The target is a tail terminator protein from Actinomycetaceae.

Target sequence: MMLKPPDVETWATSYLRSELVGLGRDAEVDVRQPDDAAFPLSRPLVVIRVDAGGKVTPVTFDCQLGVSVLAGSRQDDSLARALANDVFALLSDREVIFAPNSPVVSIDDGGCMFPEAVDDELDVSRRYMTISWDVVGTF

The starting design is a 90-residue minibinder: MSNLSDEEFDEIFDKIYEKYKKAKEAGDEEALEKTGDELIELMATQMDPKELALKLKNLKDGESVELENFNGKRFRLERKGKIILIERLN

Co-folded model of the target and the binder:
């Protein structure tokens, strides 16, 4: 009888994908970036990874999401900026806690870092943010 | 998904609860916290773990909350700092 961390990446990608559709944003959400040969991208891309975490109570774990937004080109960052801000707002909103099948029990605002530009070797604008959640375990 | 039978849950709960009571009598806060954590984790096997986690998160120092598991067993949890006091009600 062992409590395990939940599959945050699967839940978070499904949640964000649904929410972005609801906002009318055209973007893929995934846990992996495609190979370089797939660039330039035909659609904006959001990549979610769980970076770190550990057990904090008998039933919860903290976790930190590393989230990258890739859109546009090196010369045109307007879509990447707008999409990244939407993604940050969606993932740091208390509504995440009440979403269907959500493992999230709280959001640590102090561990959520605004999207910032990151240089990329590929011809794309990239923004990176961090999101900090406490999540309930599963058996 | 394997769930404990009602009898298996009681047997495990009682075993841990005896350790919990001894830790409480001895004033052994480390043991009390450890056995309390074990009881909470066991309780999560027979109720919605997210509901339990949210109630624990929202439980302020000195407050208590009553819980009922899927089998009608009831518990009272009370926060005393880092320690959660646990009482079986039925």
């Amino acid at each position: 009888m062992m409590l395990k961390p939940p599959d945050v990446e699967t839940w978070a990608t499904s949640y964000l994908r649904s929410e972005l559709v609801g906002l009318g944003r055209d973007a893929e959400v995934d846990v992996r970036q495609p190979d370089d040969a797939a660039f330039p991208l035909s659609r904006p891309l959001v990549v979610i990874r769980v970076d770190a975490g550990g057990k904090v109570t008998p039933v919860t774990f903290d976790c930190q999401l590393g989230v990258s937004v890739l859109a546009g080109s090196r010369q045109d960052d307007s879509l990447a900026r707008a999409l990244a801000n939407d993604v940050f707002a969606l993932l740091s909103d208390r509504e995440v806690i009440f979403a269907p099948n959500s493992p999230v029990v709280s959001i640590d605002d102090g561990g959520c870092m605004f999207p910032e530009a990151v240089d990329d070797e590929l011809d794309v604008s990239r923004r990176y943010m961090t999101i900090s959640w406490d999540v309930v375990g599963t058996f | 998904m394997s769930n404990l039978s009602d009898e298996e849950f009681d047997e495990i709960f009682d075993k841990i609860y005896e350790k919990y009571k001894k830790a409480k009598e001895a004033g052994d806060e480390e043991a009390l916290e450890k056995t309390g954590d074990e009881l909470i984790e066991l309780m999560a096997t027979q109720m919605d773990p997210k509901e339990l986690a949210l109630k624990l998160k929202n439980l302020k120092d000195g407050e208590s909350v009553e819980l009922e598991n899927f089998n009608g067993k009831r518990f009272r949890l009370e926060r005393k700092g880092k320690i959660i006091l646990i009482e079986r009600l039925n």

The site consists mostly of strands and loops. Target residues M1, L3, P58, V59, I97, V105, V136 and F139 offer nonpolar surface, while K55 and D134 supply charges. All structures here are computed, and each edit's effect is inferred from a model's assessment of the interface rather than measured.

The binder starts with two helices against this site. On helix 2, D37 and I40 rest on target P58, E41 forms a salt bridge with target K55, and L42, A44 and T45 together cover target M1 and F139. On helix 3, K50 hydrogen-bonds to the target backbone at I97, S102 and V104, A53 meets target V136, and L54 meets target V105. Each mutant is made from, and compared with, the best design so far, called the incumbent.

A44I+T45A+A53R+K57F is a far poorer predicted binder than the start. It cannot be placed reliably on the target, so its contacts are unknown. The two alanines it replaces lie against target F139 and V136, and larger side chains may not fit there.

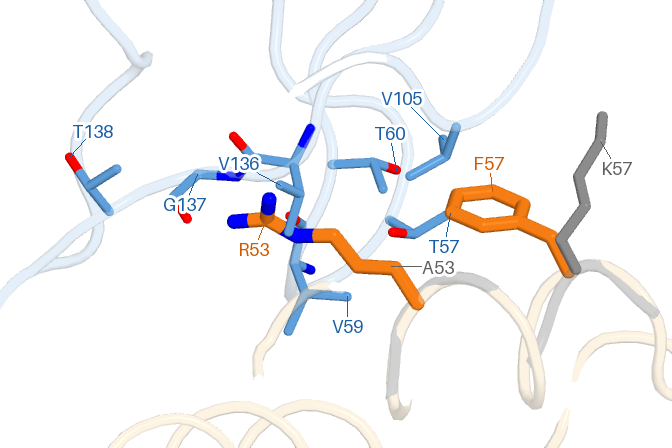
A53R and K57F are overlaid on the incumbent's pose near target T57, V105 and V136, with old side chains gray, new ones orange and target residues blue. Each close-up shows one of several predicted models, with close polar atoms joined by dashes; the text counts only contacts that most of the models share.

I40P+L42V+K50N ranks far lower, with no dependable binding geometry. Proline at 40 may distort helix 2 where it meets target P58, and asparagine is probably too short to reproduce lysine's hydrogen bonds to the target backbone.

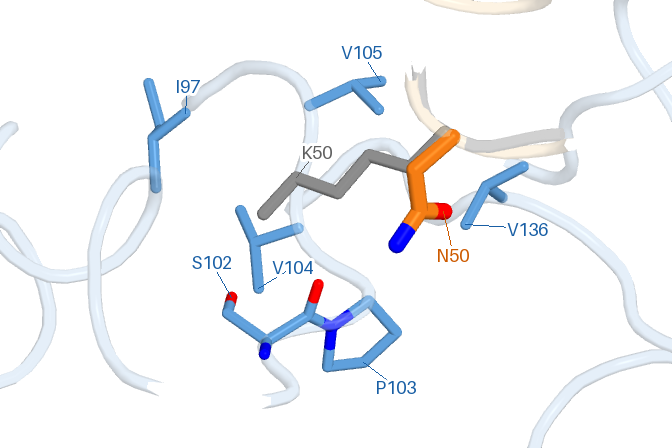
K50N is overlaid on the incumbent's pose near target I97, S102 and V104.

A31T+A44G+N71D ranks about level and is not kept. Binder positions 31 and 71 make no steady contact with the target. Glycine at 44 gives up most of the contact with target F139, while binder P49 replaces A53 against target V136. The methyl group of A44 therefore seems dispensable.

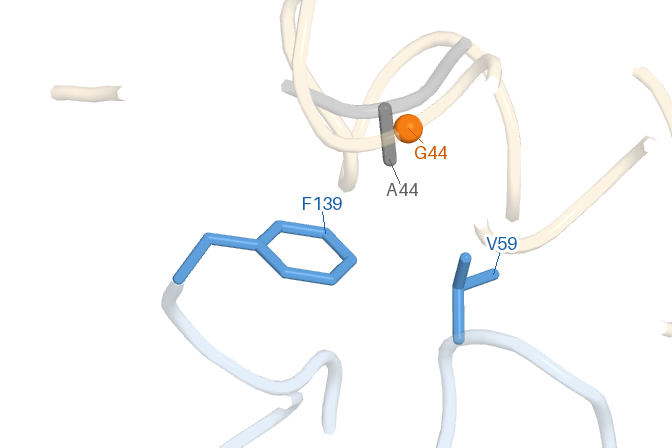
A44G is shown with target V59 and F139.

With D37E+A53V+L54E+K57D, predicted binding is much weaker, and the complex is too uncertain to read. Glutamate at 54 puts a charge where leucine meets nonpolar target V105, and aspartate at 57 could repel target D134. Either is a plausible cause.

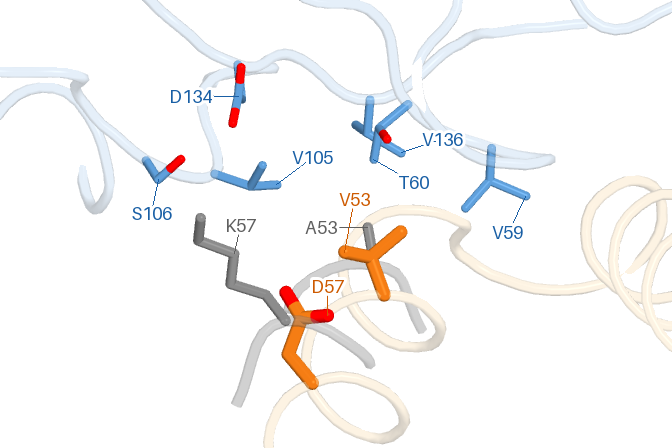
A53V and K57D appear near target V105, D134 and V136.

I40L+E41V+A44L is expected to reduce affinity sharply. L40 still rests on target P58, and V41 and L44 both reach target L3 and F139. However, the salt bridge to target K55 disappears, and binder K50 slips off target V136. Added nonpolar contact apparently does not compensate for the lost charge pair or possible crowding at 44.

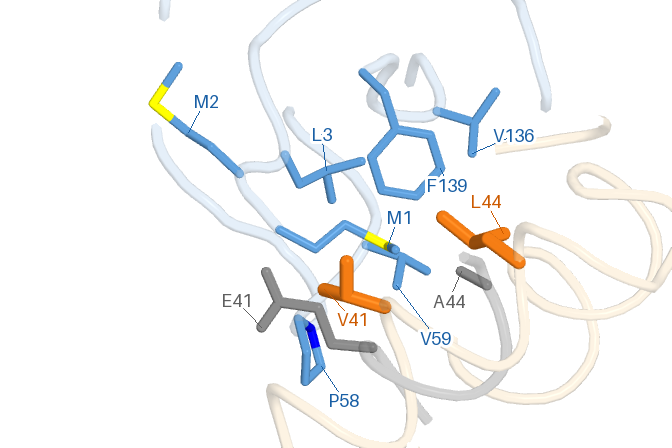
E41V and A44L are drawn with target L3, V59 and F139.

N3L+S5P+P49I+L56H is a better predicted binder and becomes the incumbent. Leucine at 3 brings the binder's N-terminal loop into contact with target M1 and F139, while P5 has no steady partner. On helix 3, where proline only grazes the surface, I49 nestles against target V59, V136 and F139, and H56 settles on target T57. Binder K50 loses its contact with target V136. Covering the nonpolar patch probably helps, though no single edit can take the credit.

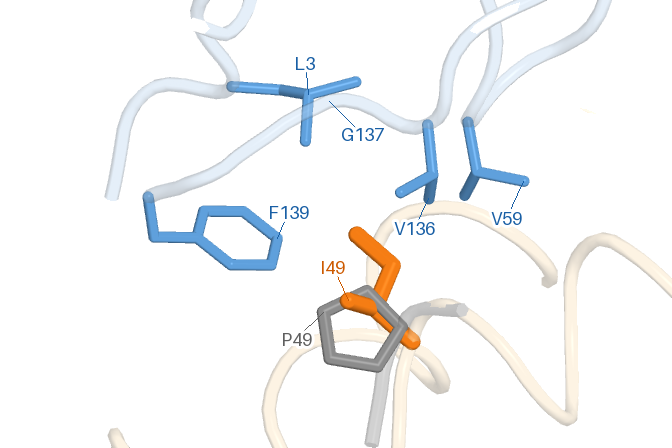
P49I is shown among target V59, V136 and F139.

L3D+I49A+K57R ranks lower than this new incumbent. Arginine keeps the salt bridge that K57 now makes with target D134 and adds a hydrogen bond to target S106. Meanwhile D3 and A49 only brush the target, and both lose target F139. Uncovering that patch likely outweighs anything arginine offers.

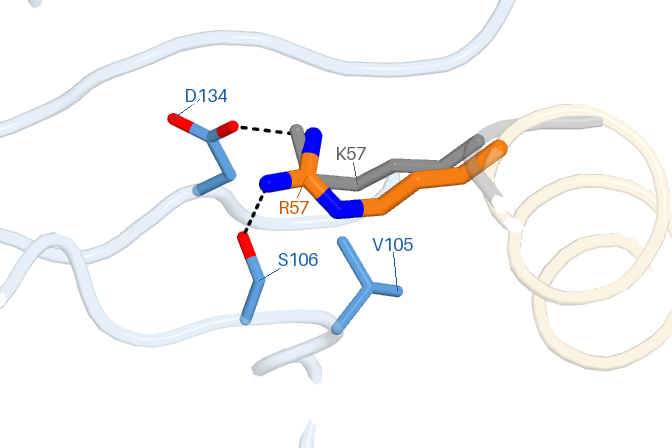
K57R is drawn beside target V105, S106 and D134.

Predicted binding is far weaker for A44W+K50M+L52Q, which finds no reliable placement. Methionine approaches lysine in length but lacks the amino group that donates hydrogen bonds to backbone carbonyls. Tryptophan at 44 may also collide with target F139.

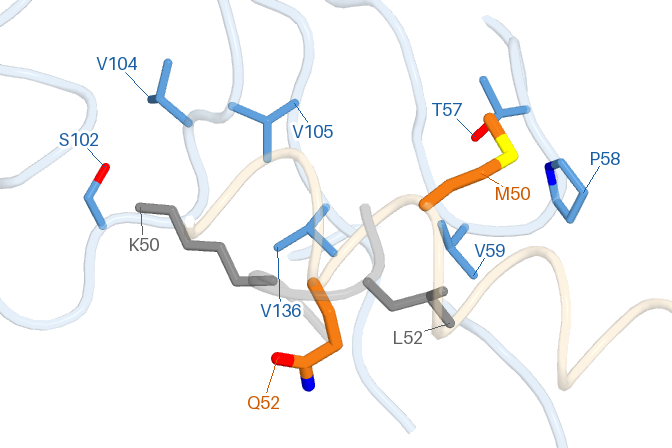
K50M and L52Q are overlaid on the incumbent's pose near target V59, S102 and V104.

Y20H+T45K+Q46N is expected to enhance affinity, and all three edits carry forward. Neither position 20 on helix 1 nor position 46 on helix 2 touches the target steadily, before or after. K45 keeps threonine's contact with target F139 but loses target M1. The contacts do not explain this gain.

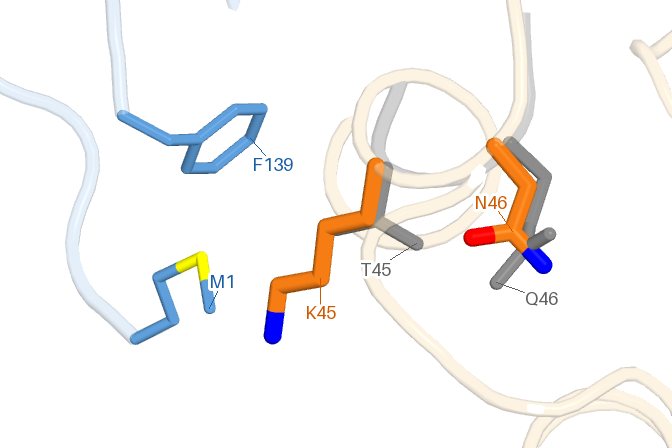
T45K and Q46N appear with target M1 and F139.

L3N+I49A+H56Q is a much poorer predicted binder. N3 and A49 surrender most of the contact around target M1, V59, V136 and F139, and Q56 leaves target T57. A small polar residue and a lone methyl group probably cannot bury this surface as leucine and isoleucine do.

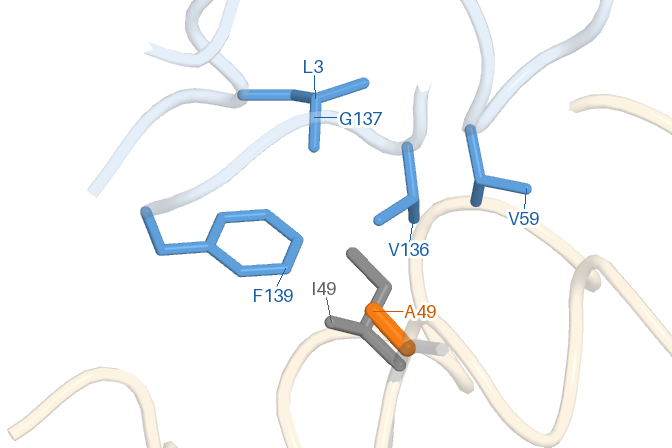
I49A is shown with target V59, V136 and F139.

L3N+K45T+I49A ranks lower. Binder positions 3 and 49 again lose their packing, and K57 loses its salt bridge to target D134, although binder T45 and L4 pick up target M1. The drop is smaller than for the previous mutant, which could reflect keeping H56, restoring T45, or both.

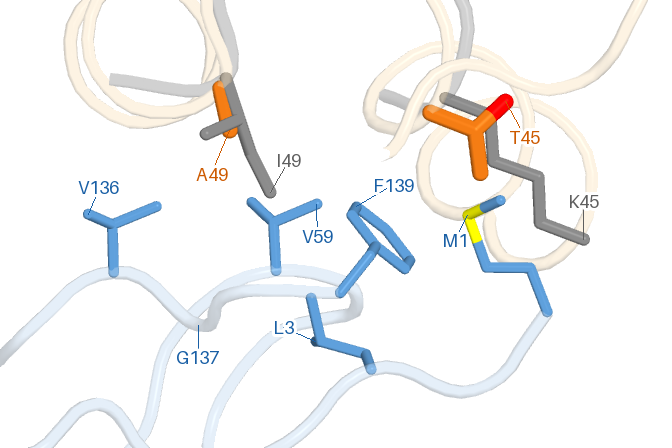
I49A and K45T are drawn near target M1, V136 and F139.

L3N+I40V+E41M+L54W is expected to reduce affinity greatly. V40 and W54 keep their respective partners, target P58 and V105. M41 trades the salt bridge for contact with target M1 and P58, while binder positions 3 and 49 both lose target F139. As with E41V, a nonpolar replacement for the glutamate accompanies a large drop, though other edits may share the blame.

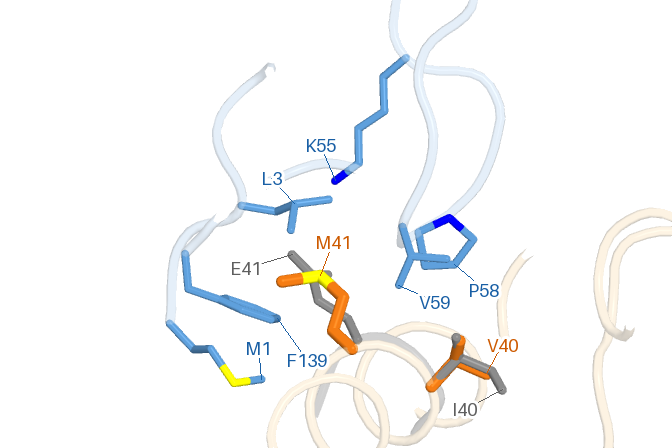
E41M and I40V appear beside target M1, K55 and P58.

For I40F+K50T+H56N, predicted binding is much weaker. F40 spreads across target P58 and V59, but N56 hardly reaches target T57, and T50 makes none of lysine's hydrogen bonds. Threonine carries a donor, yet it presumably sits too near helix 3 to span the gap to the target backbone.

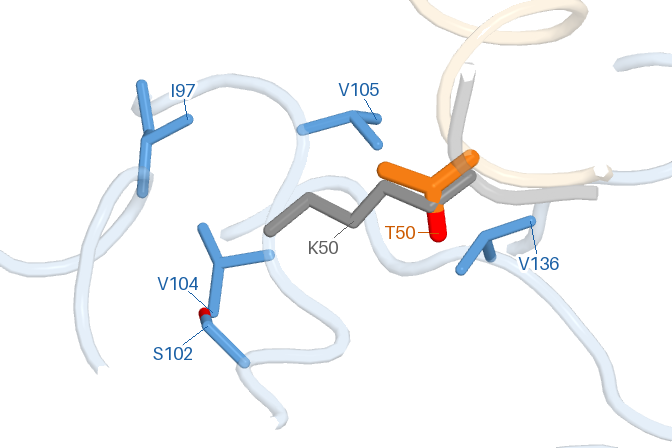
K50T is shown with target I97, S102 and V104.

E41P+A44I+K50H ranks far lower. Histidine retains the hydrogen bonds to the target backbone, so those bonds alone do not secure a good outcome. P41 removes the salt bridge and may bend helix 2. I44 reaches target L3, V59 and F139, while binder L3 and K45 lose target F139 and I49 loses target V59. This suggests that bulk at 44 displaces its neighbours.

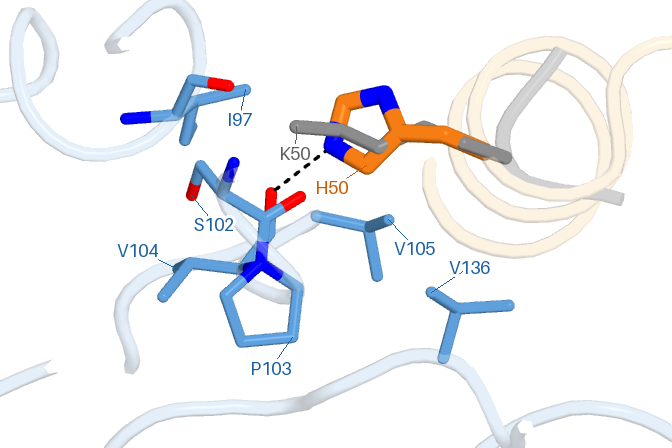
K50H is drawn among target I97, S102, P103 and V104.

I49L+A53I+H56Y is a far poorer predicted binder, and its position on the target is uncertain. All three edits alter the contact face of helix 3. Isoleucine at 53 may crowd target V136, although the changed branching at 49 or the larger ring beside target T57 could also matter.

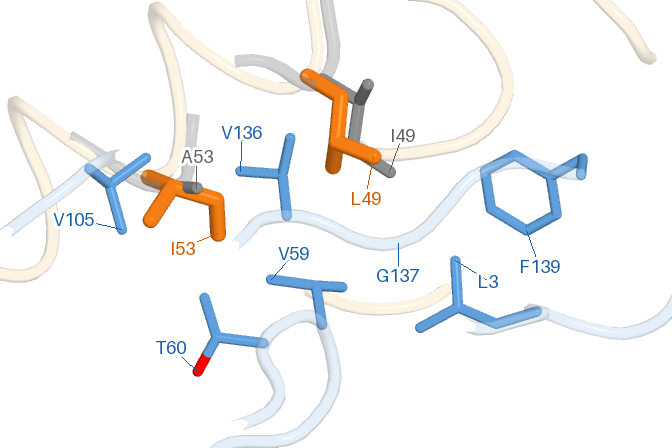
I49L and A53I appear near target V59, V136 and F139.

K45W+I49M+K50Y+H56T is expected to reduce affinity substantially. W45 and M49 both maintain contact around target F139, but position 49 loses target V59 and T56 loses target T57. Y50 leans on target V105 without bonding to the backbone. Nonpolar contact again seems a poor substitute for a well-placed polar interaction.

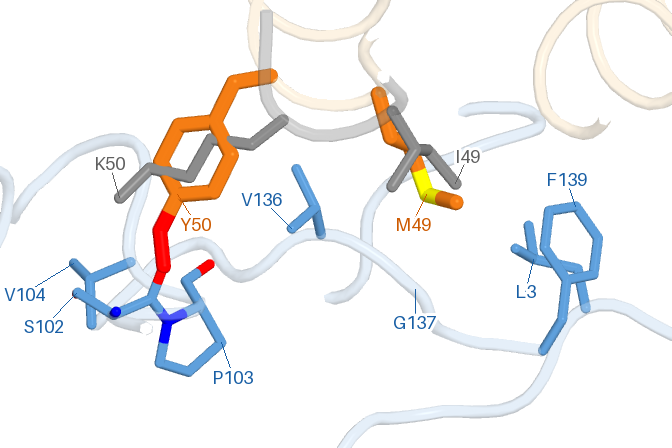
I49M and K50Y are shown with target S102, V104, V136 and F139.

A44G+L54I+K80R leaves predicted binding essentially unchanged, so the incumbent stays. I54 sits on target V105 as leucine does, consistent with their similar size and chemistry. G44 again retreats from target F139, which binder E41 now touches, and A53 gains target V105. Position 80, on the binder's second strand, has no steady target contact.

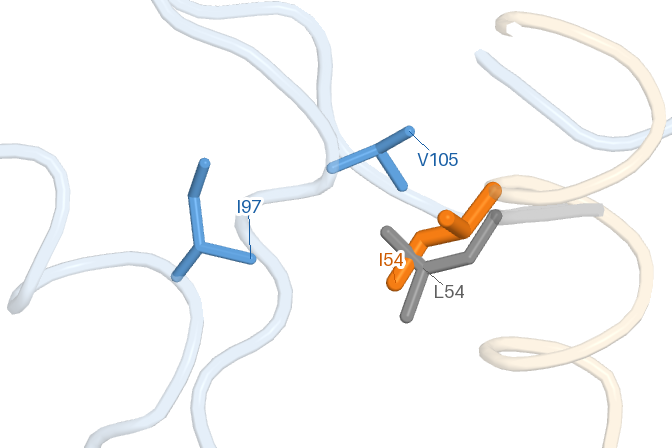
L54I is drawn beside target I97 and V105.

I40A+K45Y+K50G+L52Q ranks far lower and yields no trustworthy complex. Alanine offers less surface to target P58. Glycine at 50 removes the side chain that bonds to the target backbone, and its flexibility may also loosen helix 3.

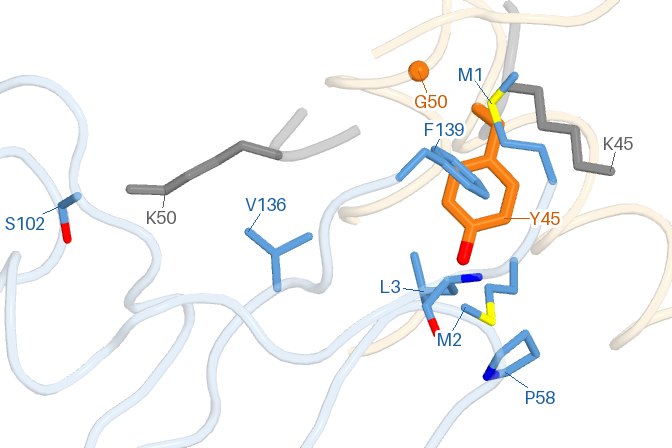
K45Y and K50G are overlaid on the incumbent's pose near target M1, S102 and F139.

With K45I+A53W+L54F, predicted binding is far weaker. Each new side chain finds additional partners: I45 adds target M1, F54 adds target I97, and W53 spans target T57, V59, T60 and V105. Yet binder H56 loses target T57, and binder K57 loses its salt bridge to target D134. The large rings may wedge this part of helix 3 away from the surface.

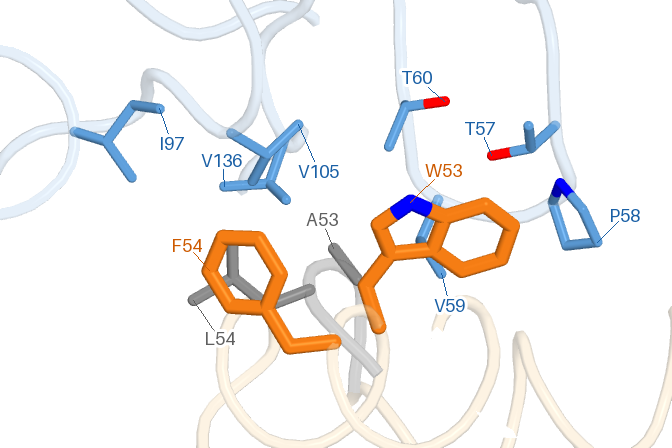
A53W and L54F appear among target T57, V59, I97 and V105.

The best design overall carries N3L+S5P+Y20H+T45K+Q46N+P49I+L56H. It ranks far higher than the start, and its interface is predicted with confidence.

Final sequence: MSLLPDEEFDEIFDKIYEKHKKAKEAGDEEALEKTGDELIELMAKNMDIKELALKHKNLKDGESVELENFNGKRFRLERKGKIILIERLN

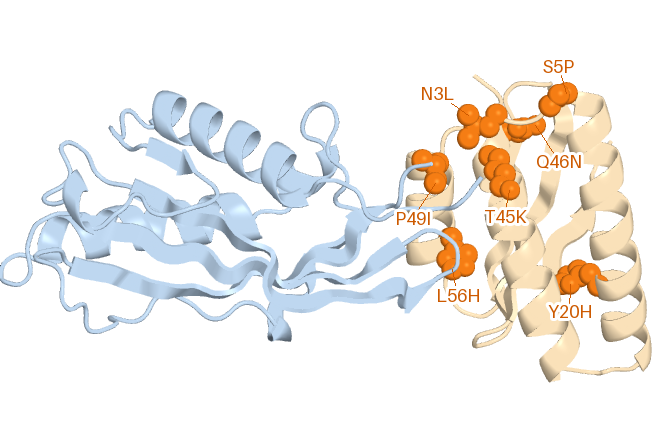
The final complex shows the target in pale blue and the binder in pale orange, with side chains that differ from the start as orange spheres.

The predictions favor a binder that covers the nonpolar patch of target M1, V59, V136 and F139, using leucine at binder position 3 and isoleucine at 49. Medium-sized aliphatic side chains also suit position 40, against target P58, and position 54, against target V105, where leucine and isoleucine appear comparable. Around this packing, the favored polar residues are K50 to reach the target backbone at I97, S102 and V104, E41 to pair with target K55, K57 to pair with target D134, and H56 to rest on target T57. Binder positions 44 and 53 are best kept small, with alanine or glycine at 44 and alanine at 53.

Because the edits always come in groups, these preferences remain inferences. They argue against shrinking the side chain at 49, making position 3 polar, replacing K50 or E41, placing proline within helix 2, and adding bulk that wins new contacts at the expense of existing ones.